A tyrosine, lying on a strand just beyond a short lysine-glycine turn, is a distinctive feature of the site examined here. The target was a bacterial hypervirulence associated protein TUDOR domain-containing protein, possibly a single domain of it, and the binder was a helical minibinder of 92 residues. All structures and binding outcomes below came from computational prediction, not measurement.

Target sequence: MATKFKVGDLVSWNSEAGRVSGTIIKIHKEDFDYKGYTHHATEDDPQYEIKSSKTDHIAAHKGSALTKLKKTNR

Starting binder sequence: SPFRALREELGPEPVFDPARPVESVRRYVRRAVRLAKRYLSERDLEIFADALDQIKARIDDVAGSPRRLRALLREAARRAAEVIDEAERAAQ

Here is the predicted structure of the unmutated complex.
Amino acid sequence: MATKFKVGDLVSWNSEAGRVSGTIIKIHKEDFDYKGYTHHATEDDPQYEIKSSKTDHIAAHKGSALTKLKKTNR
Amino acid sequence: SPFRALREELGPEPVFDPARPVESVRRYVRRAVRLAKRYLSERDLEIFADALDQIKARIDDVAGSPRRLRALLREAARRAAEVIDEAERAAQ
């Protein structure tokens, strides 16, 4: 099951350009449009907008793609 | 210009191997981002790679359909070109 995250959590995900980290700034619990297509989200399987720590670029990801940074990276 | 050089190295048509349709998409994404690392700033590279990461994330949704994988590959090429154009406009 995907881990639930909160706004303000520091997370990472694997990009083709390398590992990226950022802070969750928004949680979508219903379908939403993002960068040209509809992302599917429900209350039980939300999607997250994350602001990149390095660039401030905002990405959207499912919880299953994210790892909470802190004690979980081992 | 780095944007023209990147467009030229990516080429006009992505290569689709019907015997390996999933790998065709994965190879394109990997190659496109590798080339972009050579030419784009850190910020533009992150944006470019994010667009292609979204393509890569959709592979499993259509993995049983070579026709949909070919369409996804063409979409990847369109998105790459769009991001390069946006980066070029922002730099001017």

The starting binder's second and third helices met the target's Glu16–Ala17 loop, while the third also ran past the target's Thr55, His57 and Tyr37. Each variant was made from, and compared with, the best design up to that point, called the working design.

The first swap, I47S, replaced a third-helix isoleucine that rested against the target's His57. Once it was introduced, the design became a weaker binder in the prediction. Serine only grazed the histidine, probably being too small and polar to cover its ring.

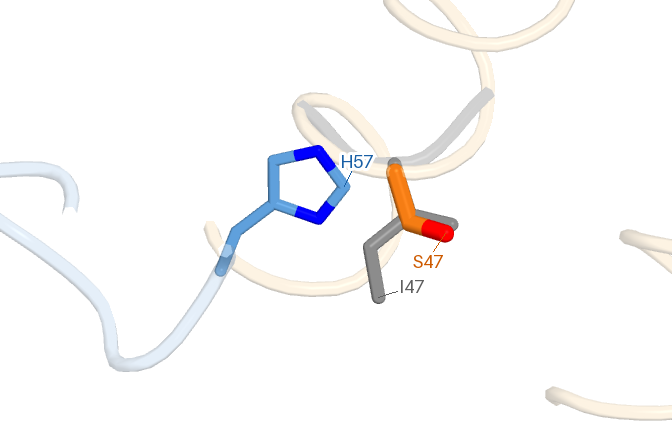
I47S beside the target's His57, with the old side chain in gray, the new one in orange and target residues in blue. Dashes in these pictures mark polar contacts in a single prediction; some don't hold up in repeat predictions, and the text doesn't count them.

E46D/R58K altered two third-helix residues: Glu46 hydrogen bonded to the target's Ser52 and Thr55, and Arg58 lay against its Tyr37. Under these swaps, predicted binding was far worse. Both replacements kept their charges and their partners, so the contacts did not explain the loss.

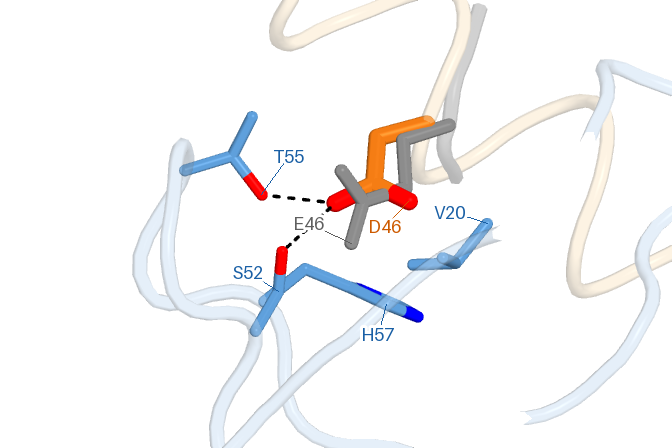
E46D among the target's Val20, Ser52, Thr55 and His57.

K37T/R43M/E46I changed Glu46 again, along with second-helix Lys37, which touched the target's Ala17, and third-helix Arg43, which bonded to the backbone of its Thr55. Following these swaps, the target was predicted to be bound far less well. Thr37 lost contact, Met43 merely touched Thr55, and Ile46 met the target's Lys54 instead. The vanished hydrogen bonds were a plausible cause, though no single swap could be blamed.

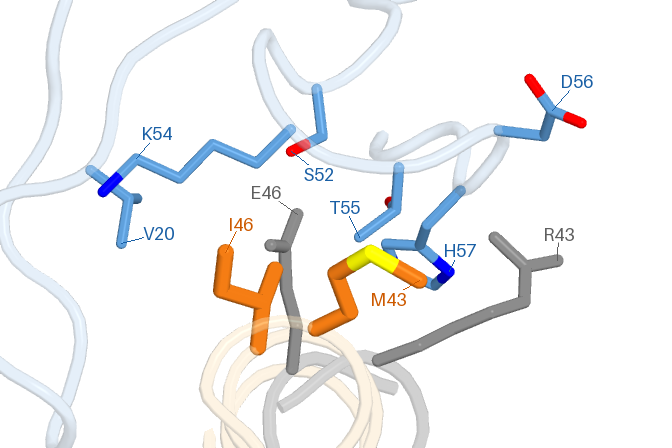
E46I and R43M near the target's Ser52, Lys54 and Thr55.

E46K/D50H/Q54Y replaced Glu46 and two other polar residues of the third helix, Asp50, bonded to the target's His57, and Gln54, bonded to the backbone of its Ala60. Predicted affinity fell steeply. The model could not place the binder reliably, perhaps because two hydrogen-bonding carboxylates had been removed together.

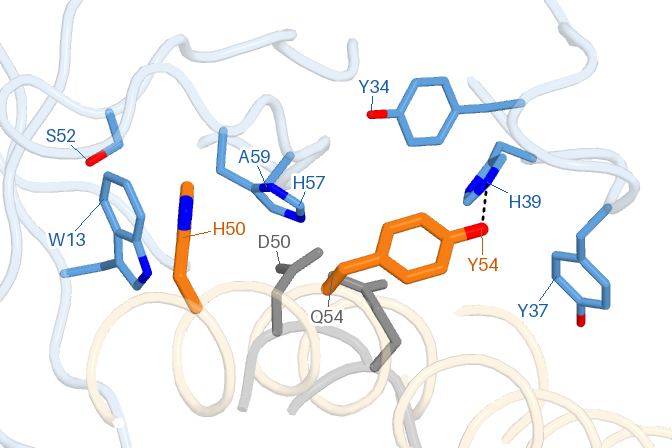
Q54Y and D50H with the target's Tyr34, His39, His57 and Ala59.

Q92E changed the binder's terminal glutamine, which had no lasting contact with the target. It left the predicted hold about as it was. The glutamate likewise stayed clear of the interface, and the starting sequence remained the working design.

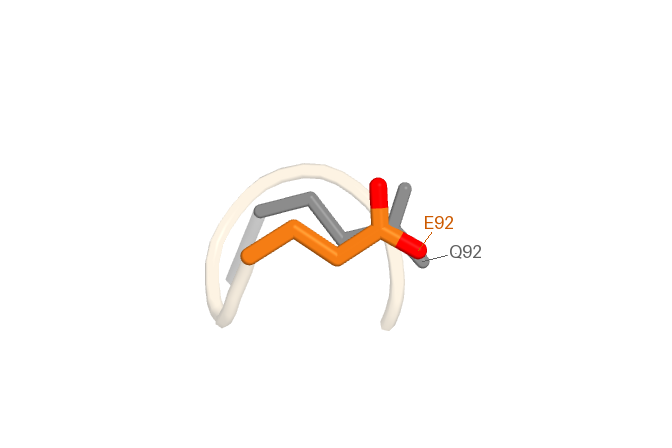
Q92E, with no target residue near enough to be drawn.

A49V enlarged a third-helix alanine that sat against the target's Ala17. The variant performed worse than the working design in the prediction. Valine reached both Glu16 and Ala17, but the binder's Leu45 lost Ala17 and its Asp53 lost a hydrogen bond to the target's Ser15. The added bulk seemed to displace the loop.

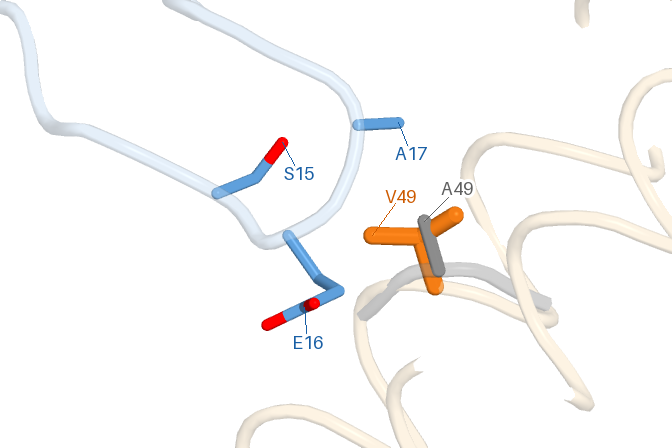
A49V against the target's Ser15, Glu16 and Ala17.

Q54N shortened the glutamine that bonded to the target's Ala60 backbone. With it introduced, the design was modelled as neither a tighter nor a weaker binder, and the swap was not retained. Asparagine only brushed the target's His39, Ala60 and His61, while the binder's Arg79 gained contact with Tyr37. The original bond was apparently dispensable, or its loss was offset.

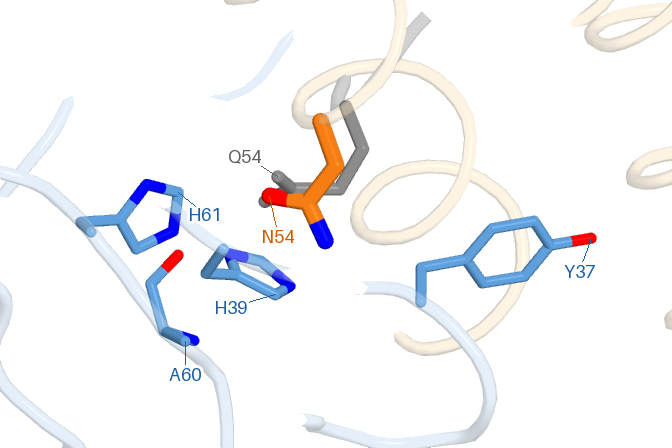
Q54N near the target's Tyr37, His39, Ala60 and His61.

V29W/D50S replaced a second-helix valine touching the target's Glu16 and the aspartate bonded to its His57. Under this pair, computed binding was much worse. No trustworthy arrangement of the complex emerged. Tryptophan may have crowded the loop, or serine may have fallen short of the histidine.

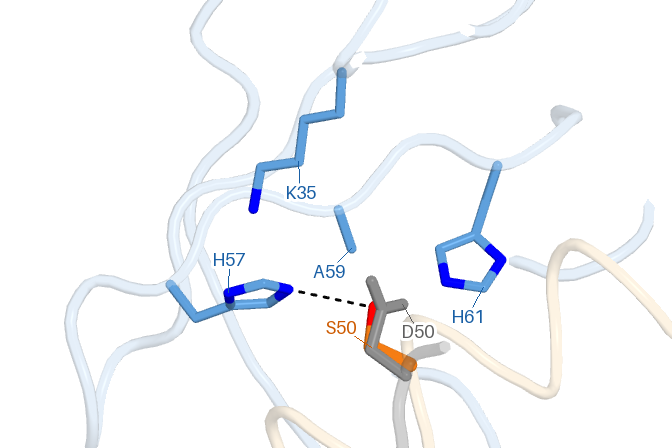
D50S with the target's Lys35, His57, Ala59 and His61.

E13R/I55A/E75F changed residues in a binder loop, the third helix and the fourth helix, none in steady contact with the target. Following these swaps, the target was predicted to be bound better, and the variant became the working design. Only Phe75 made a new contact, against the target's Tyr37. Pairing aromatic rings was a reasonable explanation, although that swap was never tested alone.

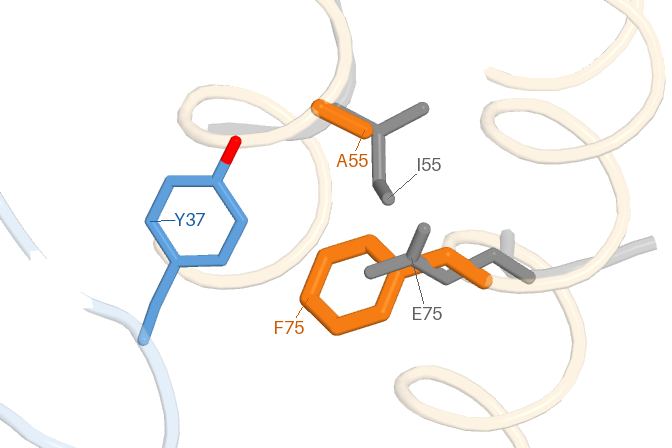
E75F and I55A, with the target's Tyr37.

R43H replaced the arginine that touched the target's Thr55 and bonded to its backbone. Predicted affinity stayed about the same, and the working design was unchanged. Histidine kept the contact without the hydrogen bond, suggesting that the bond added little.

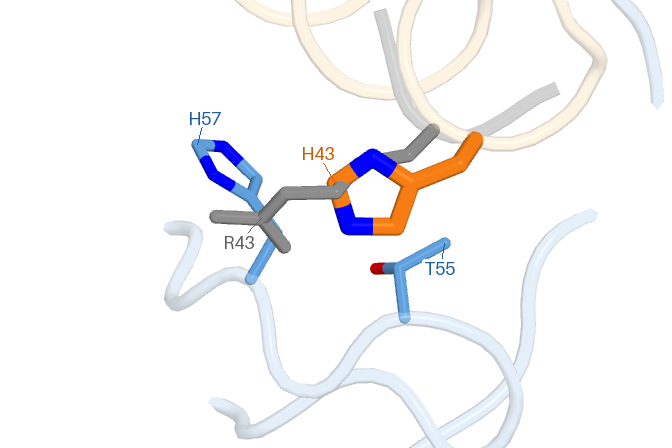
R43H beside the target's Thr55 and His57.

E42A removed a third-helix glutamate that formed a salt bridge with the target's Lys54. This left the modelled hold essentially as it was, and the swap was set aside. Alanine made no lasting contact, so the bridge was probably worth little, as is common for charge pairs exposed to water.

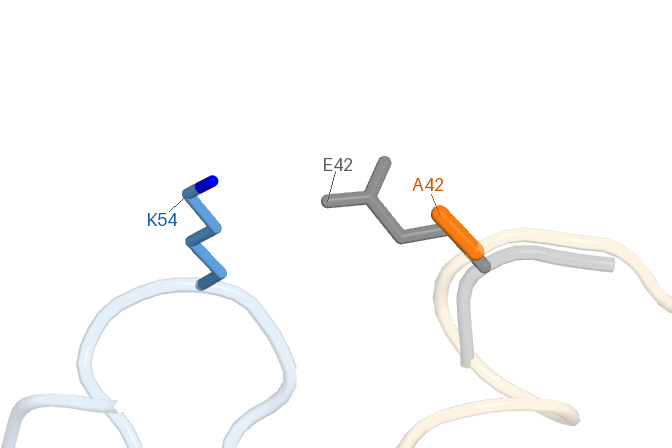
E42A opposite the target's Lys54.

K37R/E42L/D61Y changed the lysine touching the target's Ala17, the same glutamate, and a third-helix aspartate that grazed the target's Lys62. The variant was predicted to perform far worse than the working design. Leu42 lost the salt bridge, but Arg37 bonded to the Ala17 backbone, and Tyr61 met the target's His40 and bonded to Lys62. Since the bridge had seemed expendable, the contacts offered no clear explanation.

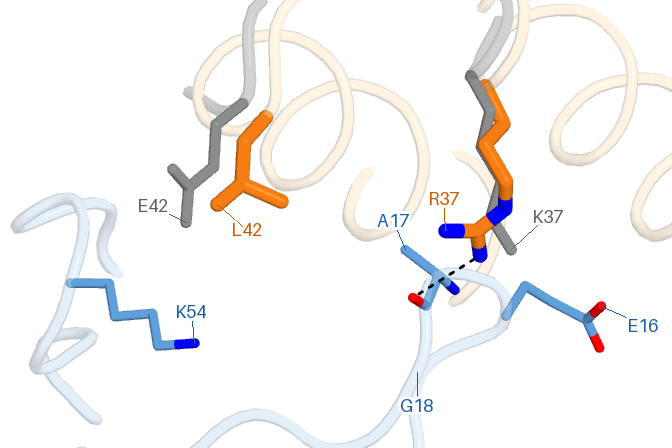
K37R and E42L with the target's Glu16, Ala17, Gly18 and Lys54.

V33L/R43Q/K56R replaced Arg43, second-helix Val33, which touched the target's Glu16 and Ala17, and third-helix Lys56, which formed a salt bridge with Glu16. Once these were introduced, the design became a much weaker predicted binder. Gln43 still touched Thr55, but Leu33 retained only Glu16 and Arg56 lost the bridge. The binder's Val29, Lys37 and Ala49 also came off the loop, suggesting a disturbed fit that a new bond from Gln54 to the target's His39 could not offset.

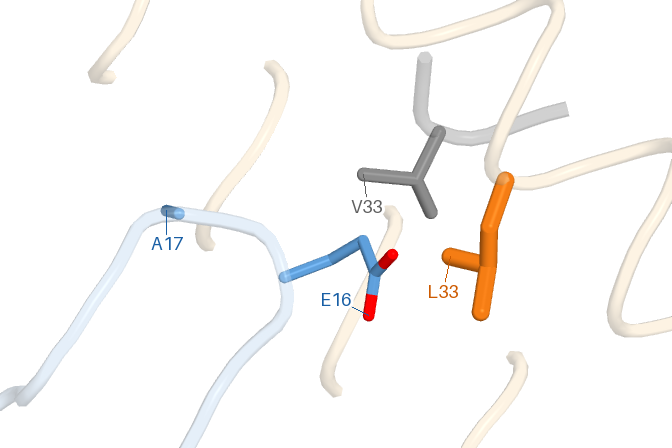
V33L beside the target's Glu16 and Ala17.

V33I on its own added one carbon to the valine touching that loop. Under this swap, predicted binding was far worse. Isoleucine, like leucine, kept Glu16 and lost Ala17, while the binder's Asp53 came against the similarly charged Glu16. The space apparently suited valine but nothing larger.

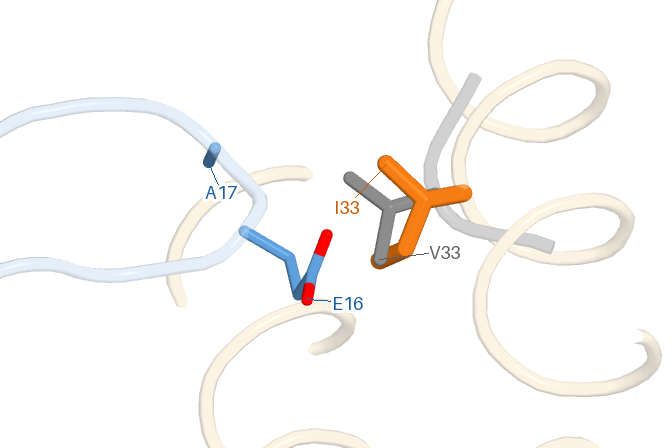
V33I beside the target's Glu16 and Ala17.

R58H replaced the arginine that lay against the target's Tyr37 and by now also hydrogen bonded to it. Following the swap, the target was predicted to be bound better, and this became the working design. Histidine touched Tyr37 and His39 and bonded to the target's Thr38 backbone. The binder's Gln54 exchanged its Ala60 bond for bonds to His39 and the Tyr34 backbone, and its Leu72 reached Tyr37. The compact ring probably let the helices settle closer to this aromatic patch.

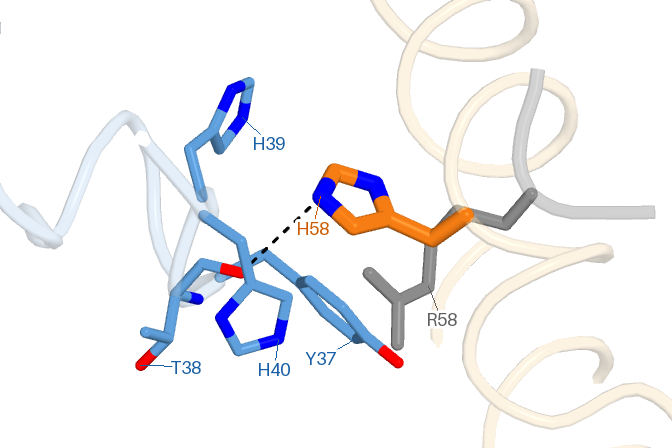
R58H among the target's Tyr37, Thr38, His39 and His40.

R43H/A87R changed Arg43, now touching the target's Thr55 without a hydrogen bond, and fourth-helix Ala87, which had no steady target contact. Predicted affinity went up, and both swaps were carried forward. His43 kept the contact and Arg87 made none, leaving the gain unexplained. R43H had been neutral earlier, so either Arg87 or the altered background may have mattered.

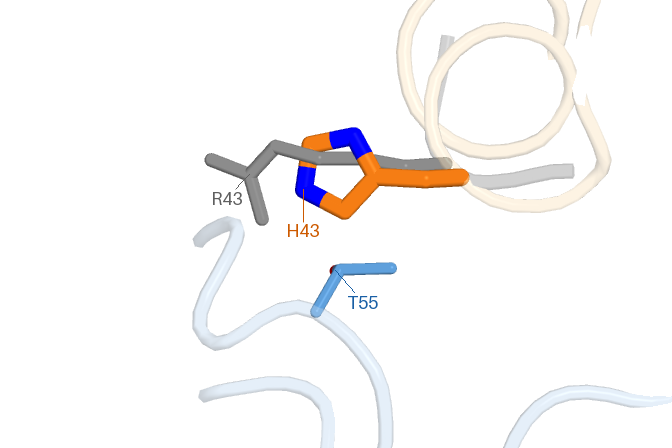
R43H beside the target's Thr55.

A49L/F75Y enlarged the alanine against the target's Ala17 and added a hydroxyl to the phenylalanine against its Gly36 and Tyr37. This left the predicted hold much looser. Tyr75 kept both partners and Leu49 reached Glu16 as well as Ala17, but the binder's Val29 lost Glu16, and its Val33 and Lys37 lost Ala17. Its Arg79 also approached the target's like-charged Lys35. Crowding at position 49 would match the A49V result, though the tyrosine could have contributed.

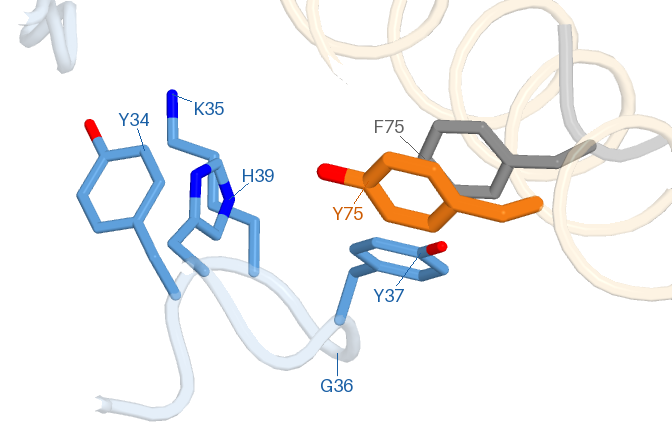
F75Y with the target's Lys35, Gly36 and Tyr37.

The best design overall was therefore the R43H/A87R variant, carrying E13R/R43H/I55A/R58H/E75F/A87R in all. It was predicted to bind far better than the starting design, with a confidently modelled interface.

Final binder sequence: SPFRALREELGPRPVFDPARPVESVRRYVRRAVRLAKRYLSEHDLEIFADALDQAKAHIDDVAGSPRRLRALLRFAARRAAEVIDERERAAQ

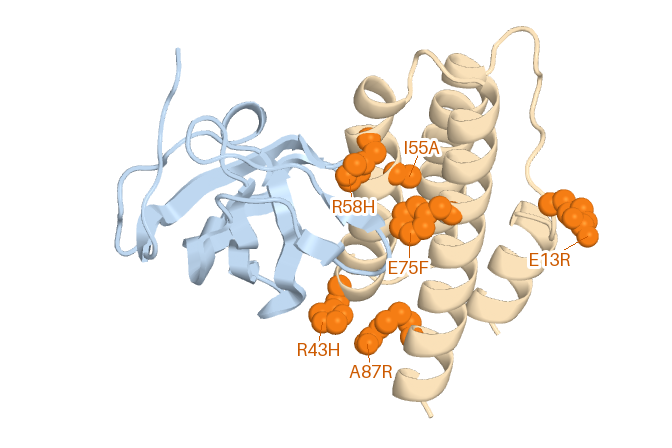
The final complex, with the target in pale blue, the binder in pale orange and side chains that differ from the start as orange spheres.

Taken together, the predictions favored a close fit of small side chains around the target's Glu16–Ala17 loop. Val33 and Ala49 of the binder were best left unenlarged, supported by Val29, Lys37, Leu45, Asp53 and the salt-bridging Lys56. Along the target's Ser52, Thr55 and His57, they favored hydrophobic Ile47 between the carboxylates of Glu46 and Asp50, the latter also pairing with the target's Lys35 in the final design. Every variant altering either acid fared far worse, though always alongside other swaps.

Around the target's Tyr37 and His39, the predictions favored rings, most clearly His58 and more tentatively Phe75, assisted by Leu72 and polar Gln54. Binder positions 42, 43 and 54 each tolerated a substitution. The changes to avoid were extra bulk against the Glu16–Ala17 loop, a small polar residue at position 47 and, with less certainty, any replacement of Glu46 or Asp50.